The target is an HPr-rel-A system PqqD family peptide chaperone from Rhodoferax, or possibly one domain of it: MNSSAYKINPATSLHWASWDDEYVVFDEGSGQTHQMDSVRAFILNILGEKSYSFDNLATELASTSSLAHGDQLNTLIEKILNELCTHGLVEAFNE

The starting binder is an antibody Fv with a heavy chain (HC) and a light chain (LC): VH: QVQLVETGGGLVQPGGSLRLSCEASEITISKNHMTWVRQAPGKGLEWVSLIMTLGFVGLSDSLKGRFTVSRDNSKNTMNLEMNSLRAGDTAVYYCARLLSLATGAMDVWGQGTTVTVSS VL: AIQLTQSPSSLSASVGDRVTITCQATHDIEDWLNWYQQKPGKAPKLLIYDATNLHTGVPSRFSGSGFGTTFTFTISSLQPEDIATYFCHQGRIQGSIFGPGTKVEIK

This is the structural model for those sequences.
Amino acid sequence: MNSSAYKINPATSLHWASWDDEYVVFDEGSGQTHQMDSVRAFILNILGEKSYSFDNLATELASTSSLAHGDQLNTLIEKILNELCTHGLVEAFNE
Amino acid sequence: QVQLVETGGGLVQPGGSLRLSCEASEITISKNHMTWVRQAPGKGLEWVSLIMTLGFVGLSDSLKGRFTVSRDNSKNTMNLEMNSLRAGDTAVYYCARLLSLATGAMDVWGQGTTVTVSS
Amino acid sequence: AIQLTQSPSSLSASVGDRVTITCQATHDIEDWLNWYQQKPGKAPKLLIYDATNLHTGVPSRFSGSGFGTTFTFTISSLQPEDIATYFCHQGRIQGSIFGPGTKVEIK
Repeated sequence: MNSSAYKINPATSLHWASWDDEYVVFDEGSGQTHQMDSVRAFILNILGEKSYSFDNLATELASTSSLAHGDQLNTLIEKILNELCTHGLVEAFNE
Repeated sequence: QVQLVETGGGLVQPGGSLRLSCEASEITISKNHMTWVRQAPGKGLEWVSLIMTLGFVGLSDSLKGRFTVSRDNSKNTMNLEMNSLRAGDTAVYYCARLLSLATGAMDVWGQGTTVTVSS
Repeated sequence: AIQLTQSPSSLSASVGDRVTITCQATHDIEDWLNWYQQKPGKAPKLLIYDATNLHTGVPSRFSGSGFGTTFTFTISSLQPEDIATYFCHQGRIQGSIFGPGTKVEIK
């Protein structure tokens, strides 16, 4: 279910590599490596700078040509946020 | 001392093209979030584009298809390629560094380069 | 899309006066608001970020407050060198927006 806000897991320490539209991030905190597309990498990168409500995150993503059409954008974002939370990279919280 | 210098401005006919460059000293362009902002004569400030450290690009909706932002890490420059120029593109163009993505504040600015689109 | 308005559009005050400028956003932007000073022929200069934080080297007579949709910028004691146009700015990553500006002059 969509929570109020999202932030990067404070236990993470991320190191990035990228080529073309592929991204790899190593989390020093967990010792895990994650491969992801540009949209997932963008979301994770901006959450590293500050927390975002779902609506504010959707607003930041709405104008990029690499995303699904606006009617489907919220479904895509929710899917991505659930995946990032499951991997321990992102936390949902109420504020 | 940190410094940004824009070059490439000038007088151009409508429909023409120009390429602006922003050269940095004392900072590495690829390690900072960089932005272009313009100001038409006697008008306010208008955001043009952003390039993030990971290479993600943002561009004003009204400029998509005509402008392209890029960087050349070997030259430590950010570039703005402007095509199909119109009178409304006449402005001083500034490059700037973001303090952080969290603030979106622009703490270092160049002196600007002037683009005049005139028939 | 978020829009910013500023009031007043211009003002004239005496040296030593308290000057207040208001910026309004059409949507809640929390504290994502920055303030800049621009003198004629010069690039803007960052004064305040995130509504209230004074940028390094900026005199303490400048301050900001607000949260949500209404923000205030204050010069506690206007000085001759403060003649400039002041802009508020919503610092979204993509599609950031500047207010229309407030011109400040000395009587």

Residues are numbered sequentially along each chain, and those without an HC or LC label belong to the target. The site centres on a helix bearing Phe42, Asn45, Ile46 and Glu49. HC CDR-H2 reaches across it to Trp16 and Tyr23 on the strands, while HC CDR-H3 meets Glu49 and Lys50. LC CDR-L1 covers the loop around Tyr52, and LC CDR-L3 lies against a helix carrying Thr59 and Glu60.

All structures and outcomes here are computational predictions, untested by experiment. Each mutant is compared with the current lead, the best design up to that point.

## Mutant 1: HC F56L

HC Phe56, in CDR-H2, rests against Tyr23, Ser38, Ala41 and Phe42. With leucine in its place, the modelled interaction gets weaker. The mutant cannot be placed reliably on the target, so its contacts are unknown. Leucine is still hydrophobic, but probably cannot cover the patch as a flat ring does.

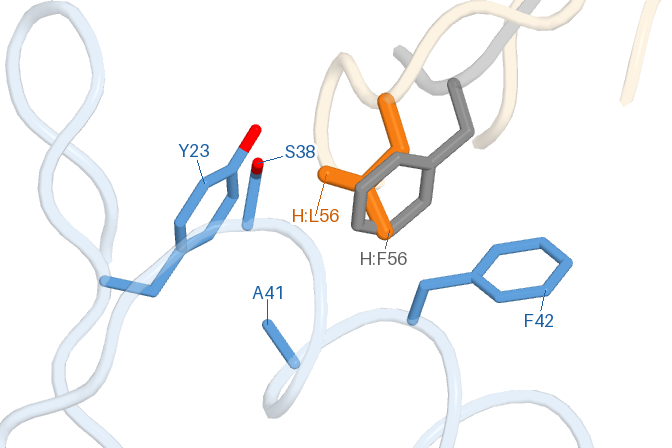
HC F56L with the old side chain in gray, the new one in orange, and the target's Tyr23, Ser38, Ala41 and Phe42 in blue. Only one of the repeated predictions is pictured each time, with dashes for its possible hydrogen bonds; some don't hold up in repeat predictions, and the text doesn't count them.

## Mutant 2: HC N32Y

HC Asn32, in CDR-H1, has no consistent contact with the target. Changing it to tyrosine is predicted to boost binding, and this mutant becomes the current lead. The tyrosine makes no lasting contact either, although LC Gln94 now leans on Thr64. The effect may be indirect, through the shape of the loops, but the contacts do not explain it.

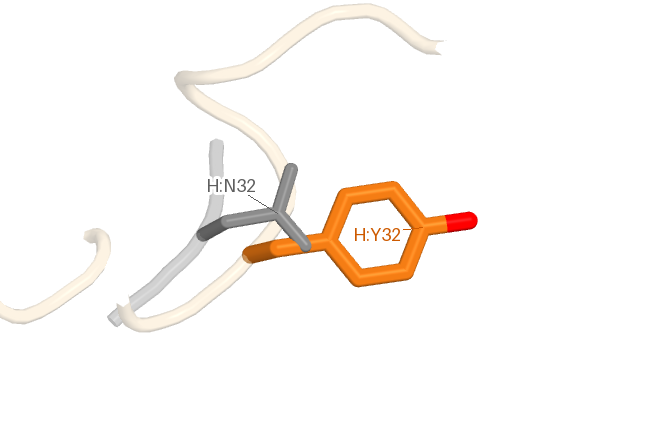
HC N32Y, with no target residue near enough to draw.

## Mutant 3: HC F56L

The leucine swap returns, now alongside HC Tyr32, again removing the ring that touches Tyr23, Ser38, Ala41 and Phe42. Computed binding goes down, and no dependable pose emerges. The CDR-H1 mutation apparently does not make up for the lost ring.

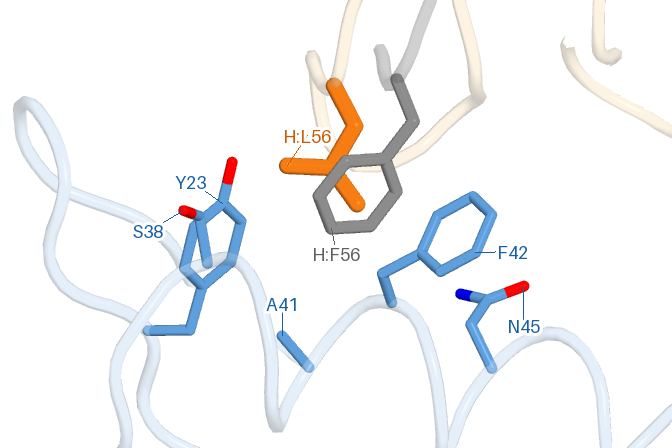
HC F56L with Tyr23, Ser38, Ala41, Phe42 and Asn45.

## Mutant 4: HC F56K

Lysine replaces the same ring beside Tyr23 and Phe42. This is predicted to be severely damaging, and the binding geometry becomes uncertain. A charged amine is costly to bury, and the patch that HC Phe56 covers has no acidic residue to pair with it.

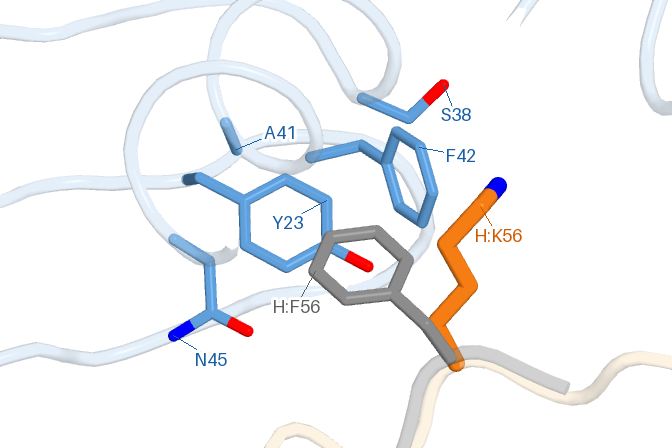
HC F56K laid onto the earlier design's pose, with Tyr23, Ser38, Ala41, Phe42 and Asn45.

## Mutant 5: HC F56M

Methionine offers a flexible, nonpolar alternative to the HC Phe56 ring and its contacts with Tyr23 and Phe42. The modelled interaction gets much weaker, with no trustworthy placement. Together with leucine, this suggests that the spot needs a particular shape as well as hydrophobicity.

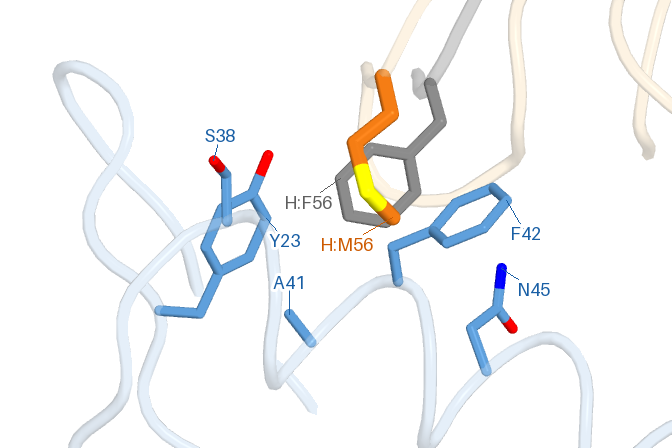
HC F56M with Tyr23, Ser38, Ala41, Phe42 and Asn45.

## Mutant 6: HC L54Q

HC Leu54, also in CDR-H2, sits against Trp16 and Asn45. Computed binding drops sharply when it becomes glutamine. The pose is too uncertain to read, but a polar amide is likely a poor substitute for hydrocarbon next to the indole of Trp16.

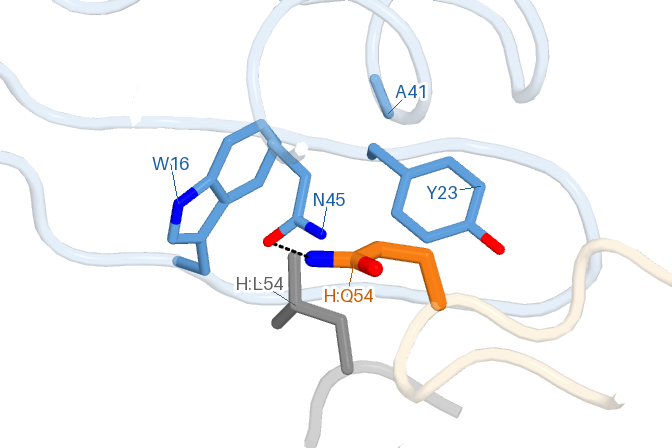
HC L54Q with Trp16, Tyr23, Ala41 and Asn45.

## Mutant 7: HC L101F

In CDR-H3, HC Leu101 lies against Glu49 and hydrogen-bonds to it through the backbone. Phenylalanine here is predicted to diminish binding, and leaves the complex poorly defined. The larger, stiffer side chain may crowd the helix and pull that backbone out of position.

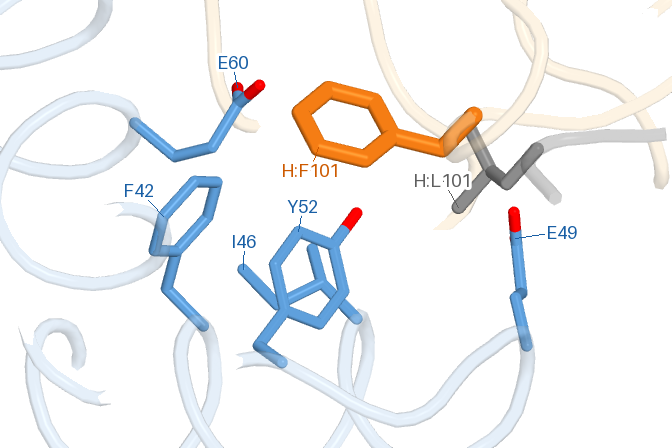
HC L101F with Phe42, Ile46, Glu49, Tyr52 and Glu60.

## Mutant 8: HC M52N

HC Met52, in CDR-H2, touches the ring of Phe42. Asparagine makes the modelled interaction weaker, and no clear arrangement of the partners results. Being shorter and polar, it probably cannot supply the same nonpolar cover for Phe42.

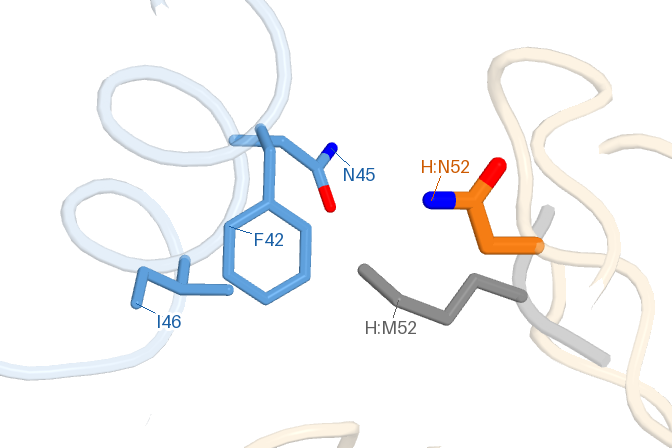
HC M52N with Phe42, Asn45 and Ile46.

## Mutant 9: LC W32E

LC Trp32, in CDR-L1, spreads over Lys50, Tyr52 and Asn56. Glutamate is predicted to be tolerated, with binding about level, so the current lead stays. LC Glu32 forms a salt bridge with Lys50, while LC Glu30 comes close to the similarly charged Glu95. The new ion pair plausibly offsets the lost packing and that repulsion.

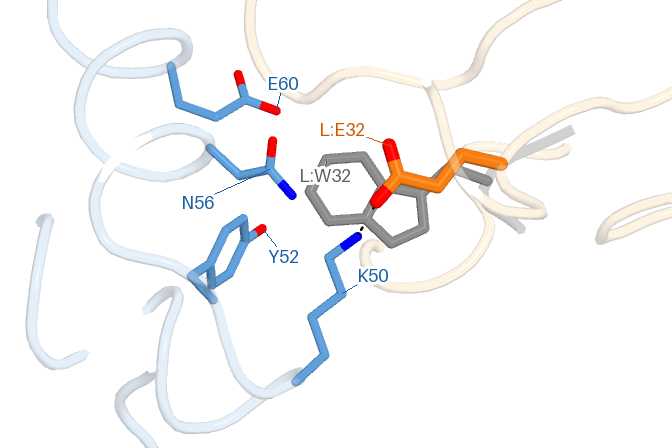
LC W32E with Lys50, Tyr52, Asn56 and Glu60.

## Mutant 10: LC W32R

Arginine brings a positive charge to where the tryptophan meets Lys50, Tyr52 and Asn56. Computed binding falls, and the mutant has no well-supported pose. It probably gives up the indole's packing while also repelling Lys50.

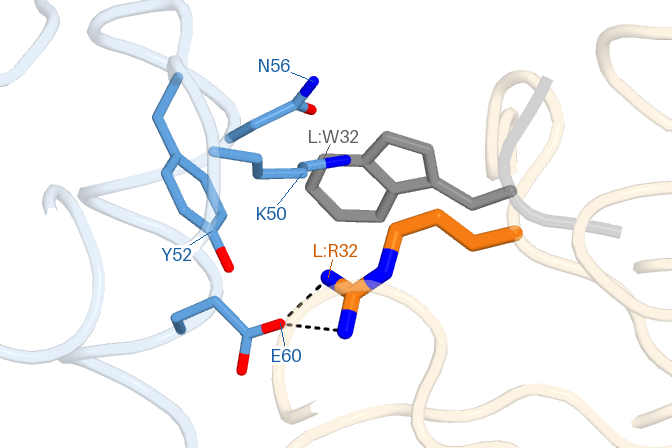
LC W32R with Lys50, Tyr52, Asn56 and Glu60.

## Mutant 11: LC W32Y

Tyrosine puts a smaller aromatic ring at the same contact with Lys50, Tyr52 and Asn56. The mutation is predicted to be highly damaging, and its contacts cannot be established. Tyrosine may offer neither tryptophan's breadth nor glutamate's charge, though that hardly explains why the loss is so large.

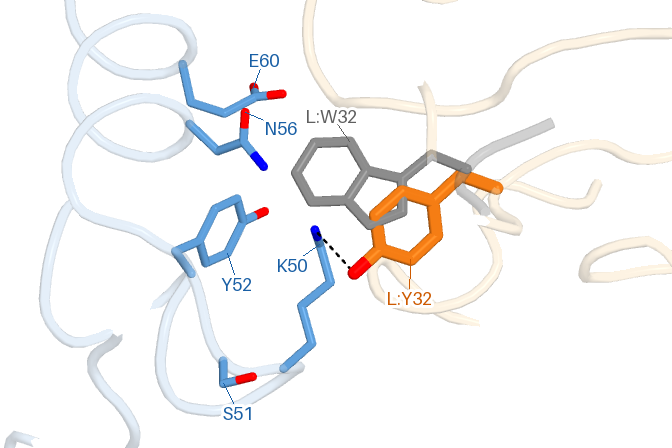
LC W32Y with Lys50, Ser51, Tyr52, Asn56 and Glu60.

## Mutant 12: LC Q94M

LC Gln94, in CDR-L3, touches Thr64 and makes a backbone hydrogen bond to Glu60. With methionine, computed binding is essentially unchanged, and the mutation is not kept. LC Met94 preserves the bond and nestles against Phe42, Ser63 and Thr64. The backbone seems to matter most in this setting, since the extra packing brings no clear benefit.

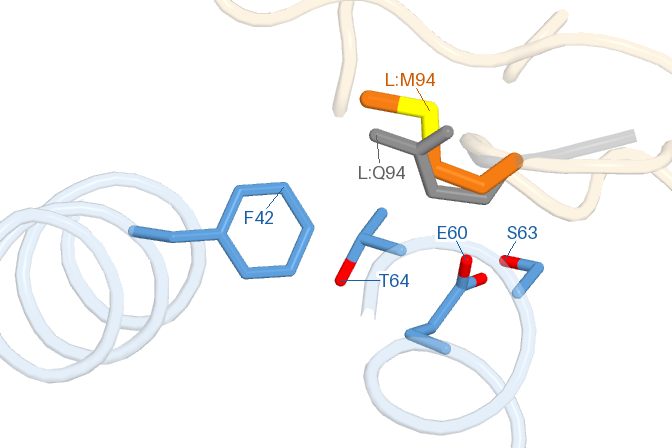
LC Q94M with Phe42, Glu60, Ser63 and Thr64.

## Mutant 13: HC F56Y

This mutation adds just a hydroxyl to the ring that contacts Tyr23, Ser38, Ala41 and Phe42. The modelled interaction gets far weaker, and the pose is unresolved. The hydroxyl may lack room or a hydrogen-bonding partner. Given the other replacements, the patch appears to favor a plain, nonpolar ring.

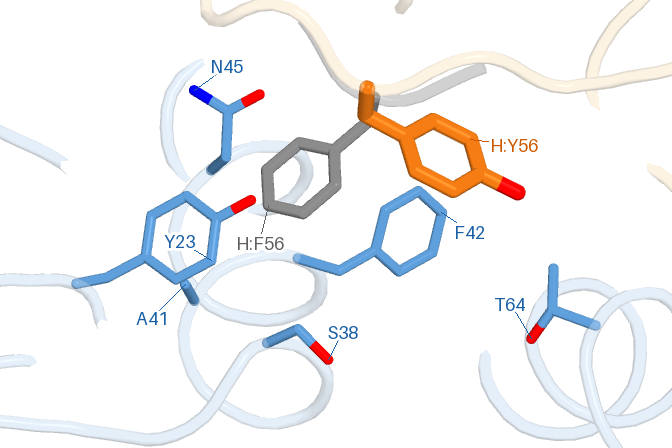
HC F56Y laid onto the earlier design's pose, with Tyr23, Ser38, Ala41, Phe42, Asn45 and Thr64.

## Mutant 14: LC R92Q

LC Arg92, in CDR-L3, rests on Thr59. Replacing it with glutamine sends computed binding up substantially, and the mutation joins HC N32Y in the current lead.

LC Gln92 fits against Thr59 and Glu60, and hydrogen-bonds to Ser63 and the backbone of Thr59. A shorter, neutral amide that can both donate and accept hydrogen bonds seems to suit this helix.

The heavy chain shifts too, so the gain may not be purely local. HC Met52 reaches Asn45, and HC Leu54 gains Tyr23 and a backbone hydrogen bond to Ser18. Meanwhile, HC Phe56 slips away from Tyr23 and Ala41, and HC His33 loses a hydrogen bond to Glu49.

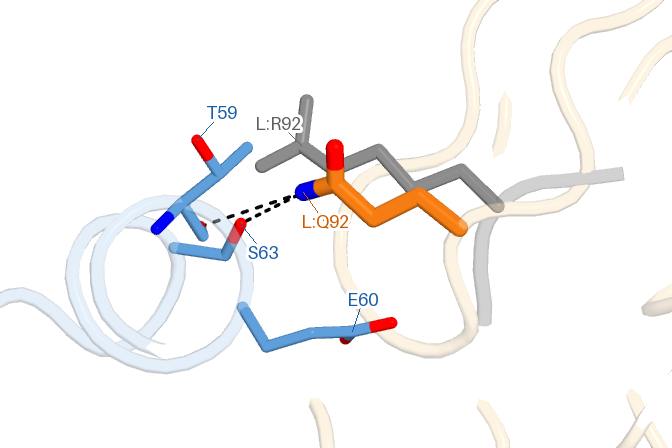
LC R92Q with Thr59, Glu60 and Ser63.

## Mutant 15: LC Q94M

Methionine is tried again, now with LC Gln92 nearby. In the current lead, LC Gln94 touches Phe42, bonds through its backbone to Glu60 and Ser63, and uses its side chain to hydrogen-bond to the backbone of Glu60. This time the swap is predicted to diminish binding.

LC Met94 keeps the Phe42 contact and the backbone bonds, but cannot make the side-chain bond. HC Met52 and HC Leu54 also lose their recent gains, although HC Phe56 returns to Tyr23 and Ala41 and LC Ile93 to Ile46. The glutamine amide seems to have acquired a job, so a once neutral mutation now carries a cost.

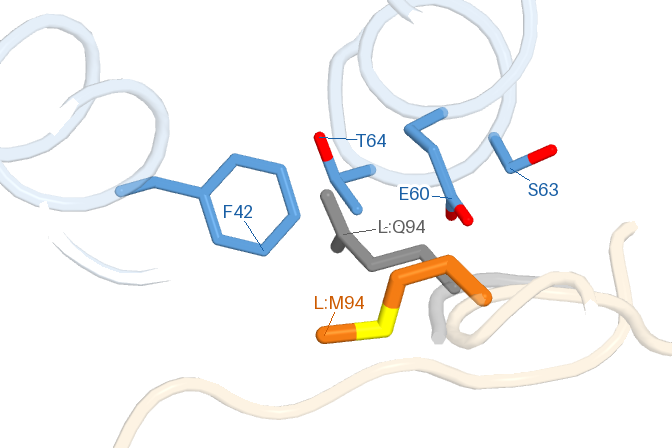
LC Q94M with Phe42, Glu60, Ser63 and Thr64.

## Mutant 16: HC S100G

HC Ser100, in CDR-H3, only grazes Glu49. With glycine, the modelled interaction gets dramatically weaker and no convincing pose is found. So slight a contact cannot account for this. Glycine may loosen the loop that presents HC Leu101 and HC Ala102 to the target.

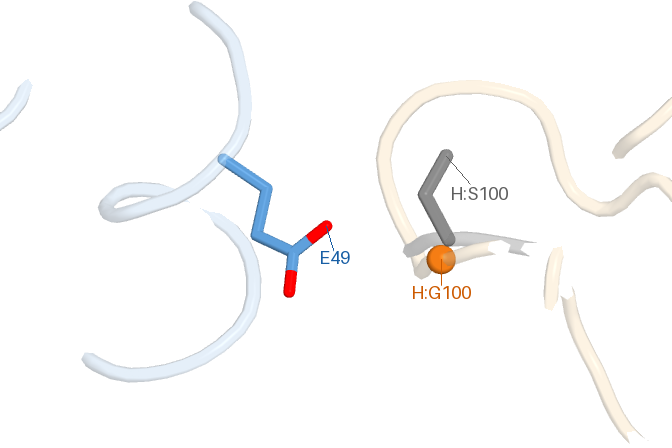
HC S100G with Glu49.

## Mutant 17: HC L54V

HC Leu54 now contacts Trp16 and Tyr23, with its backbone bonded to Ser18. Valine is predicted to be advantageous, and is carried forward.

HC Val54 retains those contacts and adds Asn45. HC Phe56 gains a backbone hydrogen bond to Tyr23, while LC Gln92 no longer rests on Thr59. Unlike glutamine, valine keeps the position nonpolar, and its compact shape may let CDR-H2 settle closer to the strands.

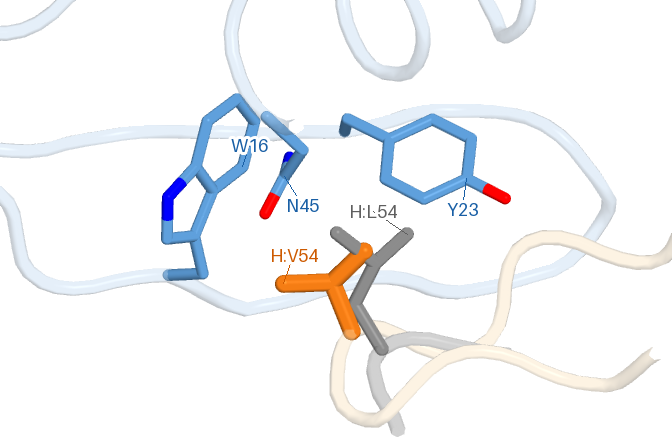
HC L54V with Trp16, Tyr23 and Asn45.

## What the predictions favor

The best design overall carries HC N32Y + HC L54V + LC R92Q: VH: QVQLVETGGGLVQPGGSLRLSCEASEITISKYHMTWVRQAPGKGLEWVSLIMTVGFVGLSDSLKGRFTVSRDNSKNTMNLEMNSLRAGDTAVYYCARLLSLATGAMDVWGQGTTVTVSS VL: AIQLTQSPSSLSASVGDRVTITCQATHDIEDWLNWYQQKPGKAPKLLIYDATNLHTGVPSRFSGSGFGTTFTFTISSLQPEDIATYFCHQGQIQGSIFGPGTKVEIK

Its computed binding is far stronger than that of the starting antibody, though the modelled interface is only moderately certain.

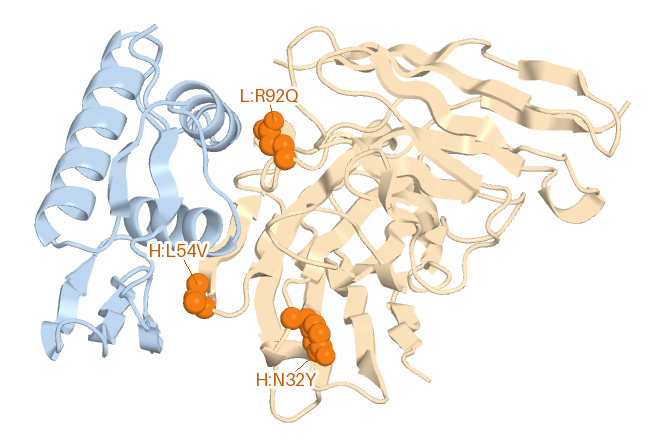
The final complex, with the target in pale blue, the binder in pale orange and the side chains that differ from the start as orange spheres.

The predictions favor closely fitted nonpolar side chains over Phe42, Trp16 and Tyr23: methionine at HC 52, a compact valine at HC 54 and phenylalanine at HC 56. At Glu49, they favor backbone hydrogen bonds from HC Leu101 and HC Ala102, with HC Ser100 retained beside them. Next to Lys50, LC 32 can be tryptophan for packing or, as tested in an earlier lead, glutamate for a salt bridge.

Along the Glu60 helix, glutamine is preferred at LC 92 and LC 94, with the backbones of LC Ile93 and LC Gln94 bonded to the target. The glutamines' side-chain hydrogen bonds do not persist in the final model, so those details are tentative. The framework residues HC Asp61 and HC Lys64 add hydrogen bonds around Thr64 and Ser65, and tyrosine is favored at HC 32 without steadily touching the target.

The models argue against polar side chains at HC 52 and HC 54, every tested replacement of HC Phe56, glycine at HC 100, phenylalanine at HC 101, and arginine or tyrosine at LC 32. They also warn against assuming that a tolerated swap, such as LC Q94M, stays harmless once a neighbor changes.